# Antibody Recognition of the Replication Protein A 14 kDa Subunit

The target was the replication protein A 14 kDa subunit: MVDMMDLPRSRINAGMLAQFIDKPVCFVGRLEKIHPTGKMFILSDGEGKNGTIELMEPLDEEISGIVEVVGRVTAKATILCTSYVQFKEDSHPFDLGLYNEAVKIIHDFPQFYPLGIVQHD

The starting antibody Fv, with heavy (HC) and light (LC) chains each numbered sequentially, was: VH: EVQLVESGGGLVQPGRSLRLSCAASGFTFRKSIMNWVRQAPGKGLEWVSGIYTNGRSTSYADSVQGRFTISRDNGKNSLYLQMNSLRAEDTALYFCAKGRLFRGQGYGIGVWGQGTMVTVSS VL: QSELTQPRSVSGSPGQSVTISCTGSSSNMGDENGVHWYQQHPGKAPKLLISGRGKRPSGVPDRFSGSKSGNTASLTISGLQAEDEADYYCQSFDDDKDVEVFGTGTDVTVL

Folding the sequences together gives this model.
Amino acid sequence: MVDMMDLPRSRINAGMLAQFIDKPVCFVGRLEKIHPTGKMFILSDGEGKNGTIELMEPLDEEISGIVEVVGRVTAKATILCTSYVQFKEDSHPFDLGLYNEAVKIIHDFPQFYPLGIVQHD
Amino acid sequence: EVQLVESGGGLVQPGRSLRLSCAASGFTFRKSIMNWVRQAPGKGLEWVSGIYTNGRSTSYADSVQGRFTISRDNGKNSLYLQMNSLRAEDTALYFCAKGRLFRGQGYGIGVWGQGTMVTVSS
Amino acid sequence: QSELTQPRSVSGSPGQSVTISCTGSSSNMGDENGVHWYQQHPGKAPKLLISGRGKRPSGVPDRFSGSKSGNTASLTISGLQAEDEADYYCQSFDDDKDVEVFGTGTDVTVL
């Protein structure tokens, strides 16, 4: 039996941010904008909706393309990033639209996809 | 070697349009934030516009908002500035400028072109 | 106003130090705002001199240093040399206006 306290971070899109305040999440999107301070950037999800990513320290590398962010949703419905990974740009582009459909299914049917939402008591 | 070569400057009358180009080489253009910065004769530097790596996110100084449009073609390693409704106060040397990430400190400008002169005069 | 305030000019004798201030507001010069410094010799394009909290690009002499406290950044040139005679600009990002801003510029003269 899986210990419910060890469940992974919820995979979400931008429309779900307000539901996950103070929760650990994983967000995948396309880079739209980098704030010149390097402490914030914006990703668009597979529906074209934006999520704001806040960094504890300014970026130490250039970023582009598809980015996966792990972090915690803030009270402002932004994500305070703990880590991120850039997807490689090659001949096999990531299908962000399909990923977004999978995220929606995971959250629409929690009885079959318990990894979609982490619950605490 | 990073190189930025501006072109398209010239003498134009107020109210007319001009398009500036910047040819970039020596770096991965599609991964760089790009800027236009201008300097009126005998005056200081004024940031004009910036564009993010994918070309969709742009920003403008208040003095040019609604009149100037920045764009890029990542396939041709080229940056553009469309300048409409030109005014005498737009007279300046226009620099193409490559953004640079300064580790732990955010973005600034790492490399500047030599500029192309725009003169707006009757 | 989308500009940072610098003294119009400063001067010093060779071997001495000069300091250039750059003052803004909490929206462009706060704790989270990086500040960058550029040197421009007459007739030349500007070039990066100091980034952020005083990081120097490769090839910039260590006599150039930067600091920031409150809403004011400072560039210090120690051991002033004739080649340091140029215009100097600070630059930051204004969070409220979502724009880059430059300082008014400082003319450094070596006596």

All structures and binding outcomes here came from computation, not measurement.

## HC CDR3 and the target loops

The first step was HC Y107K. The tyrosine lay against target Ile34 and Pro36 and shared a backbone hydrogen bond with the proline. The model suggested that Y107K left affinity far lower than before. The variant could not be placed reliably, probably because a flexible, charged lysine could not replace a broad ring on this nonpolar patch.

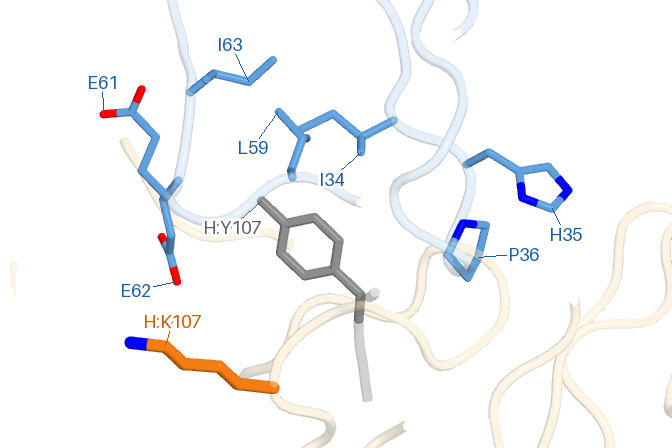
HC Y107K is overlaid on the parent's pose near target Ile34 and Pro36, with the old side chain gray, the new one orange and target residues blue. Dashes in these pictures mark polar contacts in a single prediction; the text follows the consensus of the predictions, so the two can differ.

HC R103L replaced an arginine that rested on target Asp60. In this variant, predicted recognition was poorer. Its binding geometry was uncertain, but leucine plausibly suited the acidic loop less well than a positive side chain did.

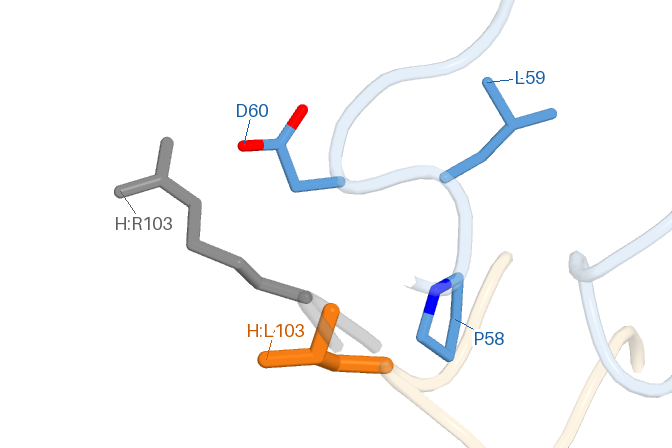
HC R103L is shown beside target Pro58, Leu59 and Asp60.

## Around the CDR1 loops

HC S32A removed the hydroxyl from a serine that grazed target Glu62. Neither parent nor variant was clearly the better predicted binder, so the parent stayed. Alanine made no persistent contact, suggesting that the hydroxyl contributed little.

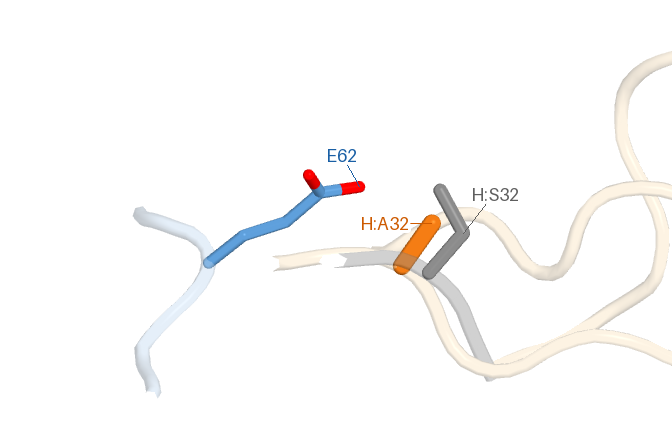
HC S32A is shown near target Glu62.

The next step combined HC I33T/R56A with LC N33E. HC Ile33 brushed target Ile34, HC Arg56 formed a salt bridge with target Glu32 close to the like charge of target Arg30, and LC Asn33 skimmed target Thr37. Computed affinity worsened sharply, and no dependable pose emerged. Losing the salt bridge may have mattered, but the substitutions' effects could not be separated.

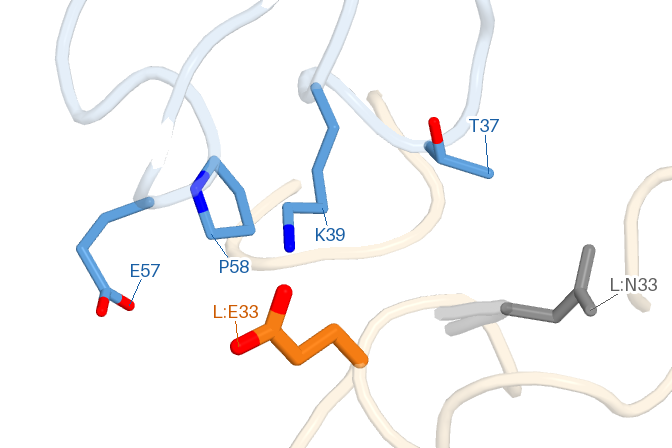
LC N33E is overlaid on the parent's pose near target Thr37, Lys39 and Glu57.

LC N33V changed only the asparagine beside target Thr37, and the resulting antibody was predicted to bind about as tightly as the parent, which was retained. Valine found no lasting contact. The asparagine thus seemed dispensable, although this did not show that glutamate was tolerated.

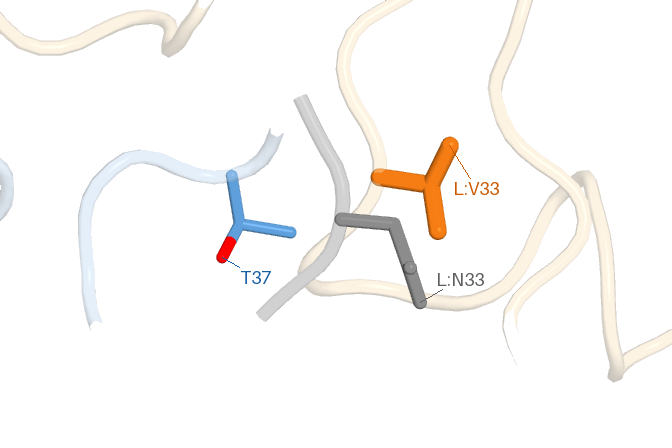
LC N33V is shown beside target Thr37.

LC G34L added a side chain where glycine had no stable target contact. The model suggested that it left affinity far higher, and the variant became the parent. Leucine packed against target Thr37. Elsewhere, HC Lys31 gained a hydrogen bond to target Gln86 and HC Thr53 met target Ser64, while LC Phe93 lost contact with target His35. Leucine probably filled vacant space and adjusted how the whole Fv sat.

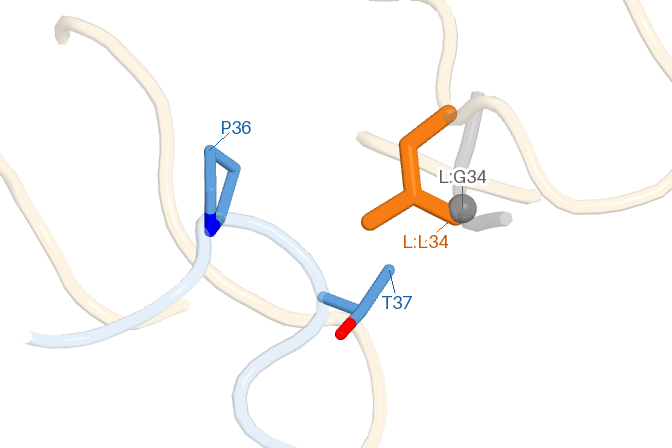
LC G34L is shown with target Pro36 and Thr37.

On this parent, HC S32T added a methyl group to the serine bordering target Glu62. Predicted recognition was much poorer, with no well-defined complex. Since alanine had been tolerated earlier, the position probably lacked room for a branched side chain.

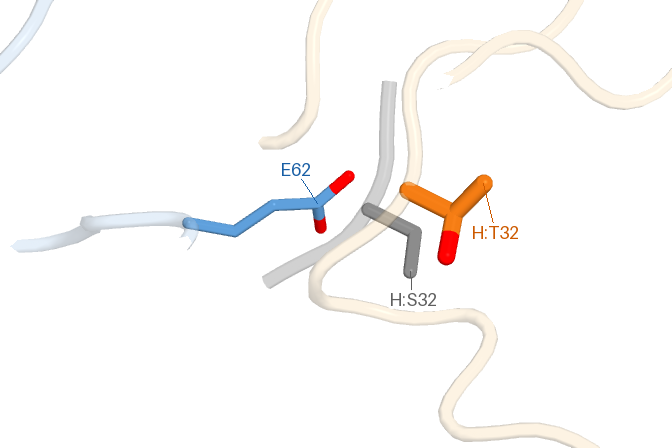
HC S32T is shown near target Glu62.

## LC CDR3 and other contact loops

LC D98R reversed the charge of an aspartate salt-bridged to target Lys33. Of the two designs, the better predicted binder was the parent, by a wide margin. The variant had no reliable placement, consistent with an attraction turned into a repulsion.

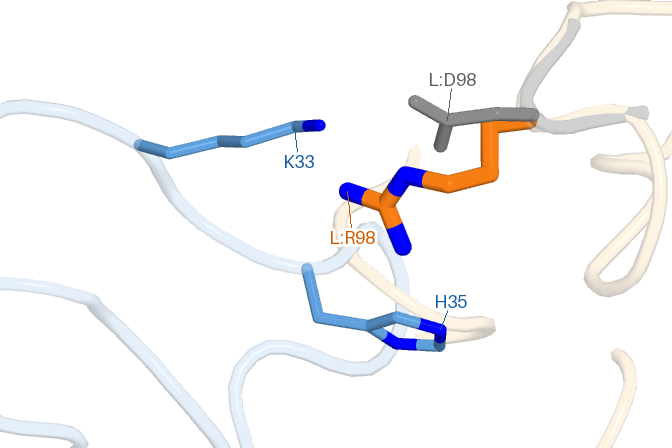
LC D98R is overlaid on the parent's pose beside target Lys33 and His35.

HC T53S came together with LC E32M/F93L. HC Thr53 had contacted target Ser64, LC Glu32 had lightly touched target Thr37, and LC Phe93 had rested on target Pro36. Computed affinity fell steeply, and the pose was unresolved. Aromatic rings pack well against proline, making F93L a plausible cause, but no variant tested it alone.

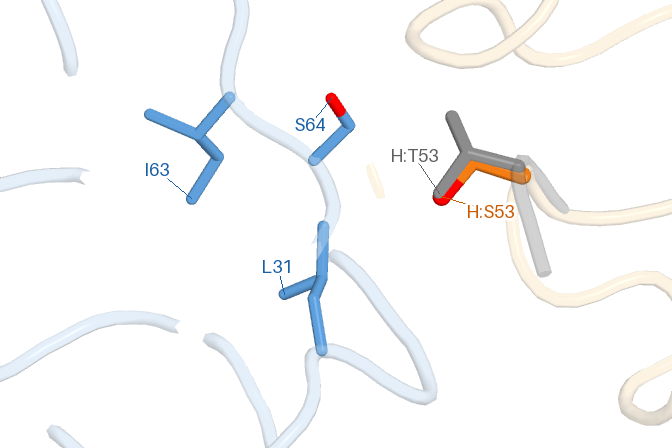
HC T53S is overlaid on the parent's pose near target Leu31, Ile63 and Ser64.

## Along HC CDR3

HC G106L enlarged a glycine that just reached target Pro36, Thr37 and Gly38. The resulting antibody was modelled as a far looser binder than the parent. No trustworthy pose was found. Leucine may have crowded the target loop or prevented a backbone shape that glycine allowed.

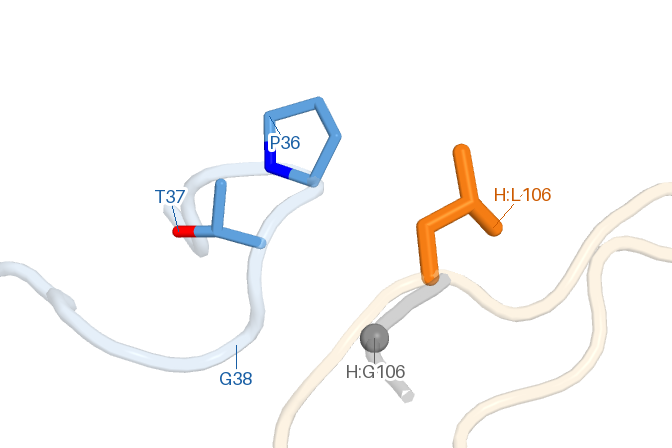
HC G106L is overlaid on the parent's pose beside target Pro36, Thr37 and Gly38.

HC L101M replaced a leucine lying along target Leu59 through Glu62. The model suggested that it left affinity lower than before. Methionine touched target Gly38 and Leu59 but gave up the acidic residues, and HC Tyr107 lost its packing against target Ile34. The unbranched chain apparently fitted less well despite similar hydrophobicity.

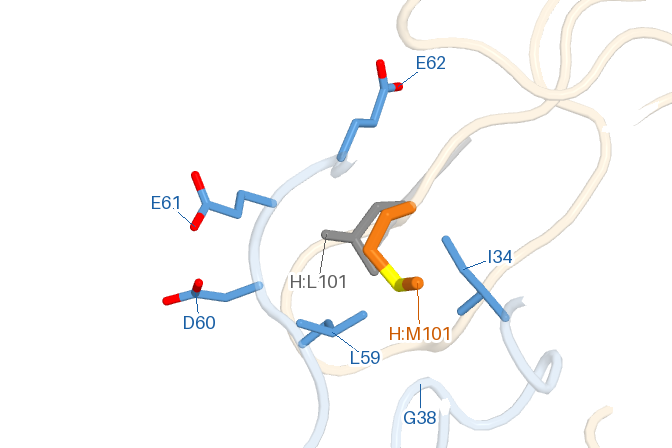
HC L101M is shown with target Ile34, Gly38 and Leu59 through Glu62.

HC G108A altered a glycine with no sustained target contact. In this variant, predicted recognition was much better, and it became the parent. Alanine did not engage the target either, but HC Ile33 now packed against target Ile34 and HC Ser57 against target Glu32. The benefit seemed indirect, perhaps from a steadier loop, though the contacts did not establish a mechanism.

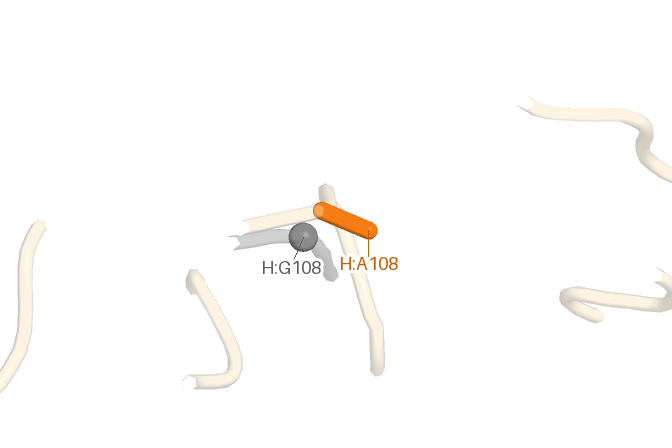
HC G108A is shown with no target residue close enough to draw.

HC L101Q put an amide in place of the leucine, which now rested on target Glu61 and Glu62. Of the two, the parent was by far the better predicted binder. Glutamine hydrogen-bonded to the backbone of target Leu59 and touched target Asp60, but HC Lys31 lost a hydrogen bond to target Ser64, and HC Ile33 and Tyr52 lost packing against target Ile34 and Glu32, respectively. Together with L101M, this suggested that leucine's shape helped seat the surrounding loops.

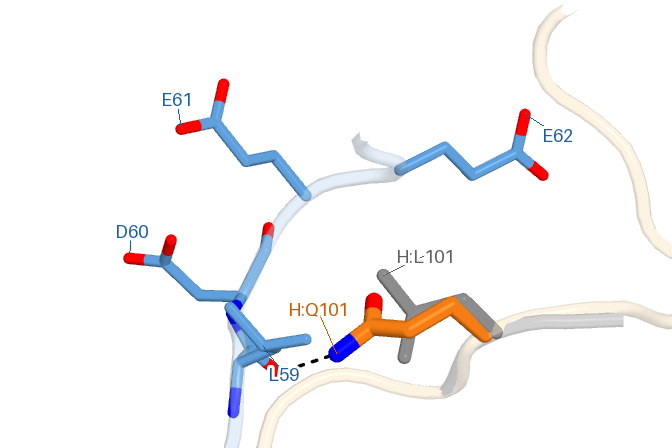
HC L101Q is shown along target Leu59 through Glu62.

The following step was HC G104R, at a glycine joined to target Leu59 by a backbone hydrogen bond. Computed affinity was maintained, and the parent stayed. Arginine kept that bond and added packing and a salt bridge with target Asp60, while HC Arg103 lost its hydrogen bond to the same aspartate's backbone. Gain and loss may have cancelled.

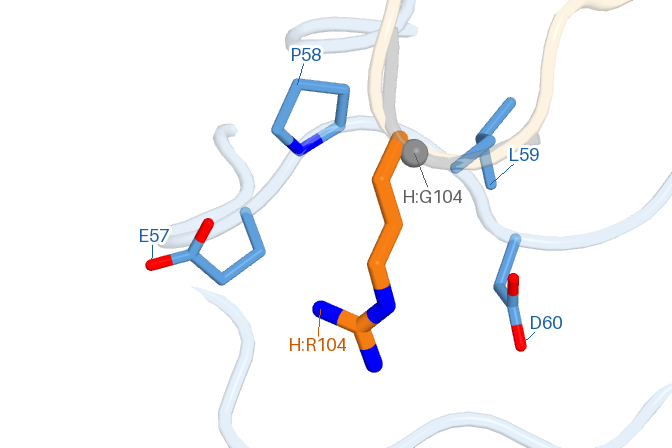
HC G104R is shown near target Glu57 through Asp60.

## HC CDR2 and the target strand

HC T53P/N54S/R56H changed several neighbors at once. HC Thr53 lay against target Ser64, and HC Asn54 hydrogen-bonded to target Glu32 and the backbone of target Leu31. HC Arg56 paired with target Glu32 and hydrogen-bonded to target Ser44, but sat near target Arg30. The resulting antibody was predicted to bind more tightly and became the parent.

Proline packed against target Leu31, while the serine and histidine made only glancing contacts. HC Lys31 gained packing against target Ser64, whereas HC Ser57 and Tyr107 lost theirs against target Glu32 and Gly38, respectively. New nonpolar contact, a stiffer loop or reduced charge repulsion could have outweighed the lost bonds, but the credit belonged to the set.

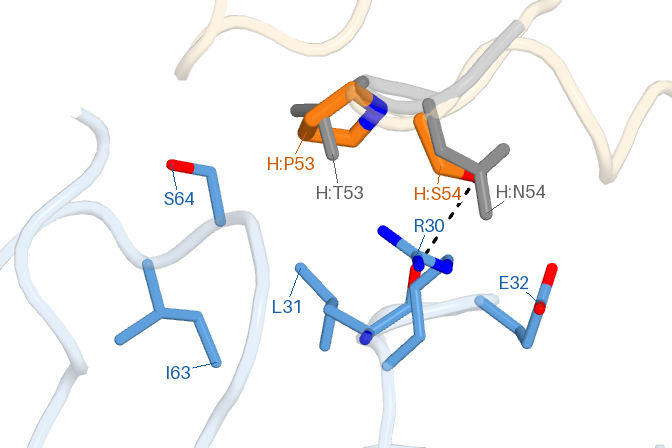
HC T53P/N54S is shown with target Arg30, Leu31, Glu32 and Ser64.

HC Y52W enlarged an aromatic residue that lay across target Glu32, Lys33 and Ile34 and hydrogen-bonded to the isoleucine's backbone. The model suggested that it left affinity about where it was, and the parent was kept. Tryptophan reproduced those contacts, so its extra surface apparently added little.

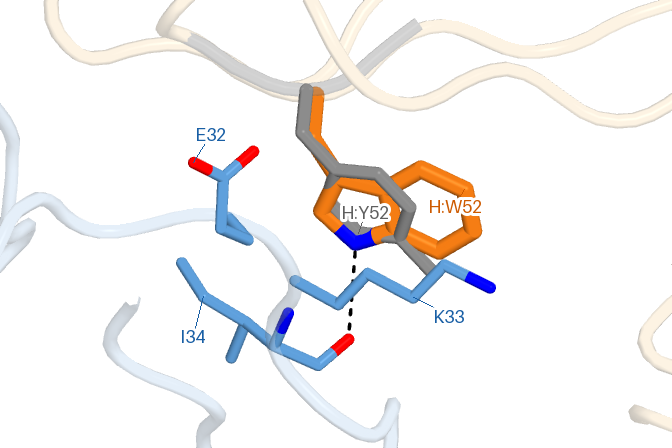
HC Y52W is shown beside target Glu32, Lys33 and Ile34.

## The whole interface

The best design carried LC G34L and HC T53P/N54S/R56H/G108A, and was predicted to bind far better than the starting Fv, with a confidently modelled interface.

Its sequence was: VH: EVQLVESGGGLVQPGRSLRLSCAASGFTFRKSIMNWVRQAPGKGLEWVSGIYPSGHSTSYADSVQGRFTISRDNGKNSLYLQMNSLRAEDTALYFCAKGRLFRGQGYAIGVWGQGTMVTVSS VL: QSELTQPRSVSGSPGQSVTISCTGSSSNMGDENLVHWYQQHPGKAPKLLISGRGKRPSGVPDRFSGSKSGNTASLTISGLQAEDEADYYCQSFDDDKDVEVFGTGTDVTVL

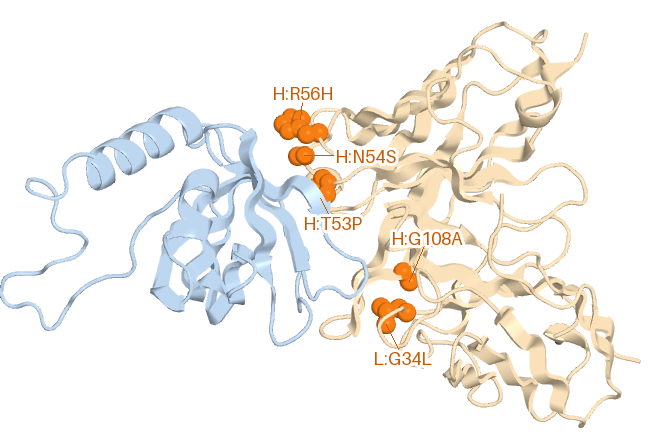
The final complex is shown with the target pale blue, the binder pale orange and side chains that differ from the start as orange spheres.

The predictions favored nonpolar cover for target Ile34 through Thr37: an aromatic ring at HC 107, tyrosine or tryptophan at HC 52, leucine at LC 34 and probably phenylalanine at LC 93. The target's acidic loop, Asp60 through Glu62, was best matched by HC Leu101 and Arg103, and target Lys33 by the negative charge of LC Asp98. Salt bridges from HC Arg30 to target Glu89 and from HC Lys98 to target Glu62 were also present but untested.

Around these contacts, the predictions favored small residues, with glycine at HC 106, alanine at HC 108 and serine or alanine at HC 32, and they preferred HC Pro53, Ser54 and His56 as a group. They disfavored lysine in place of HC Tyr107, a positive charge facing target Lys33, added bulk at HC 32 or 106, and methionine or glutamine at HC 101. A new hydrogen bond or salt bridge at HC 101 or 104 brought no predicted gain when existing contacts were lost with it.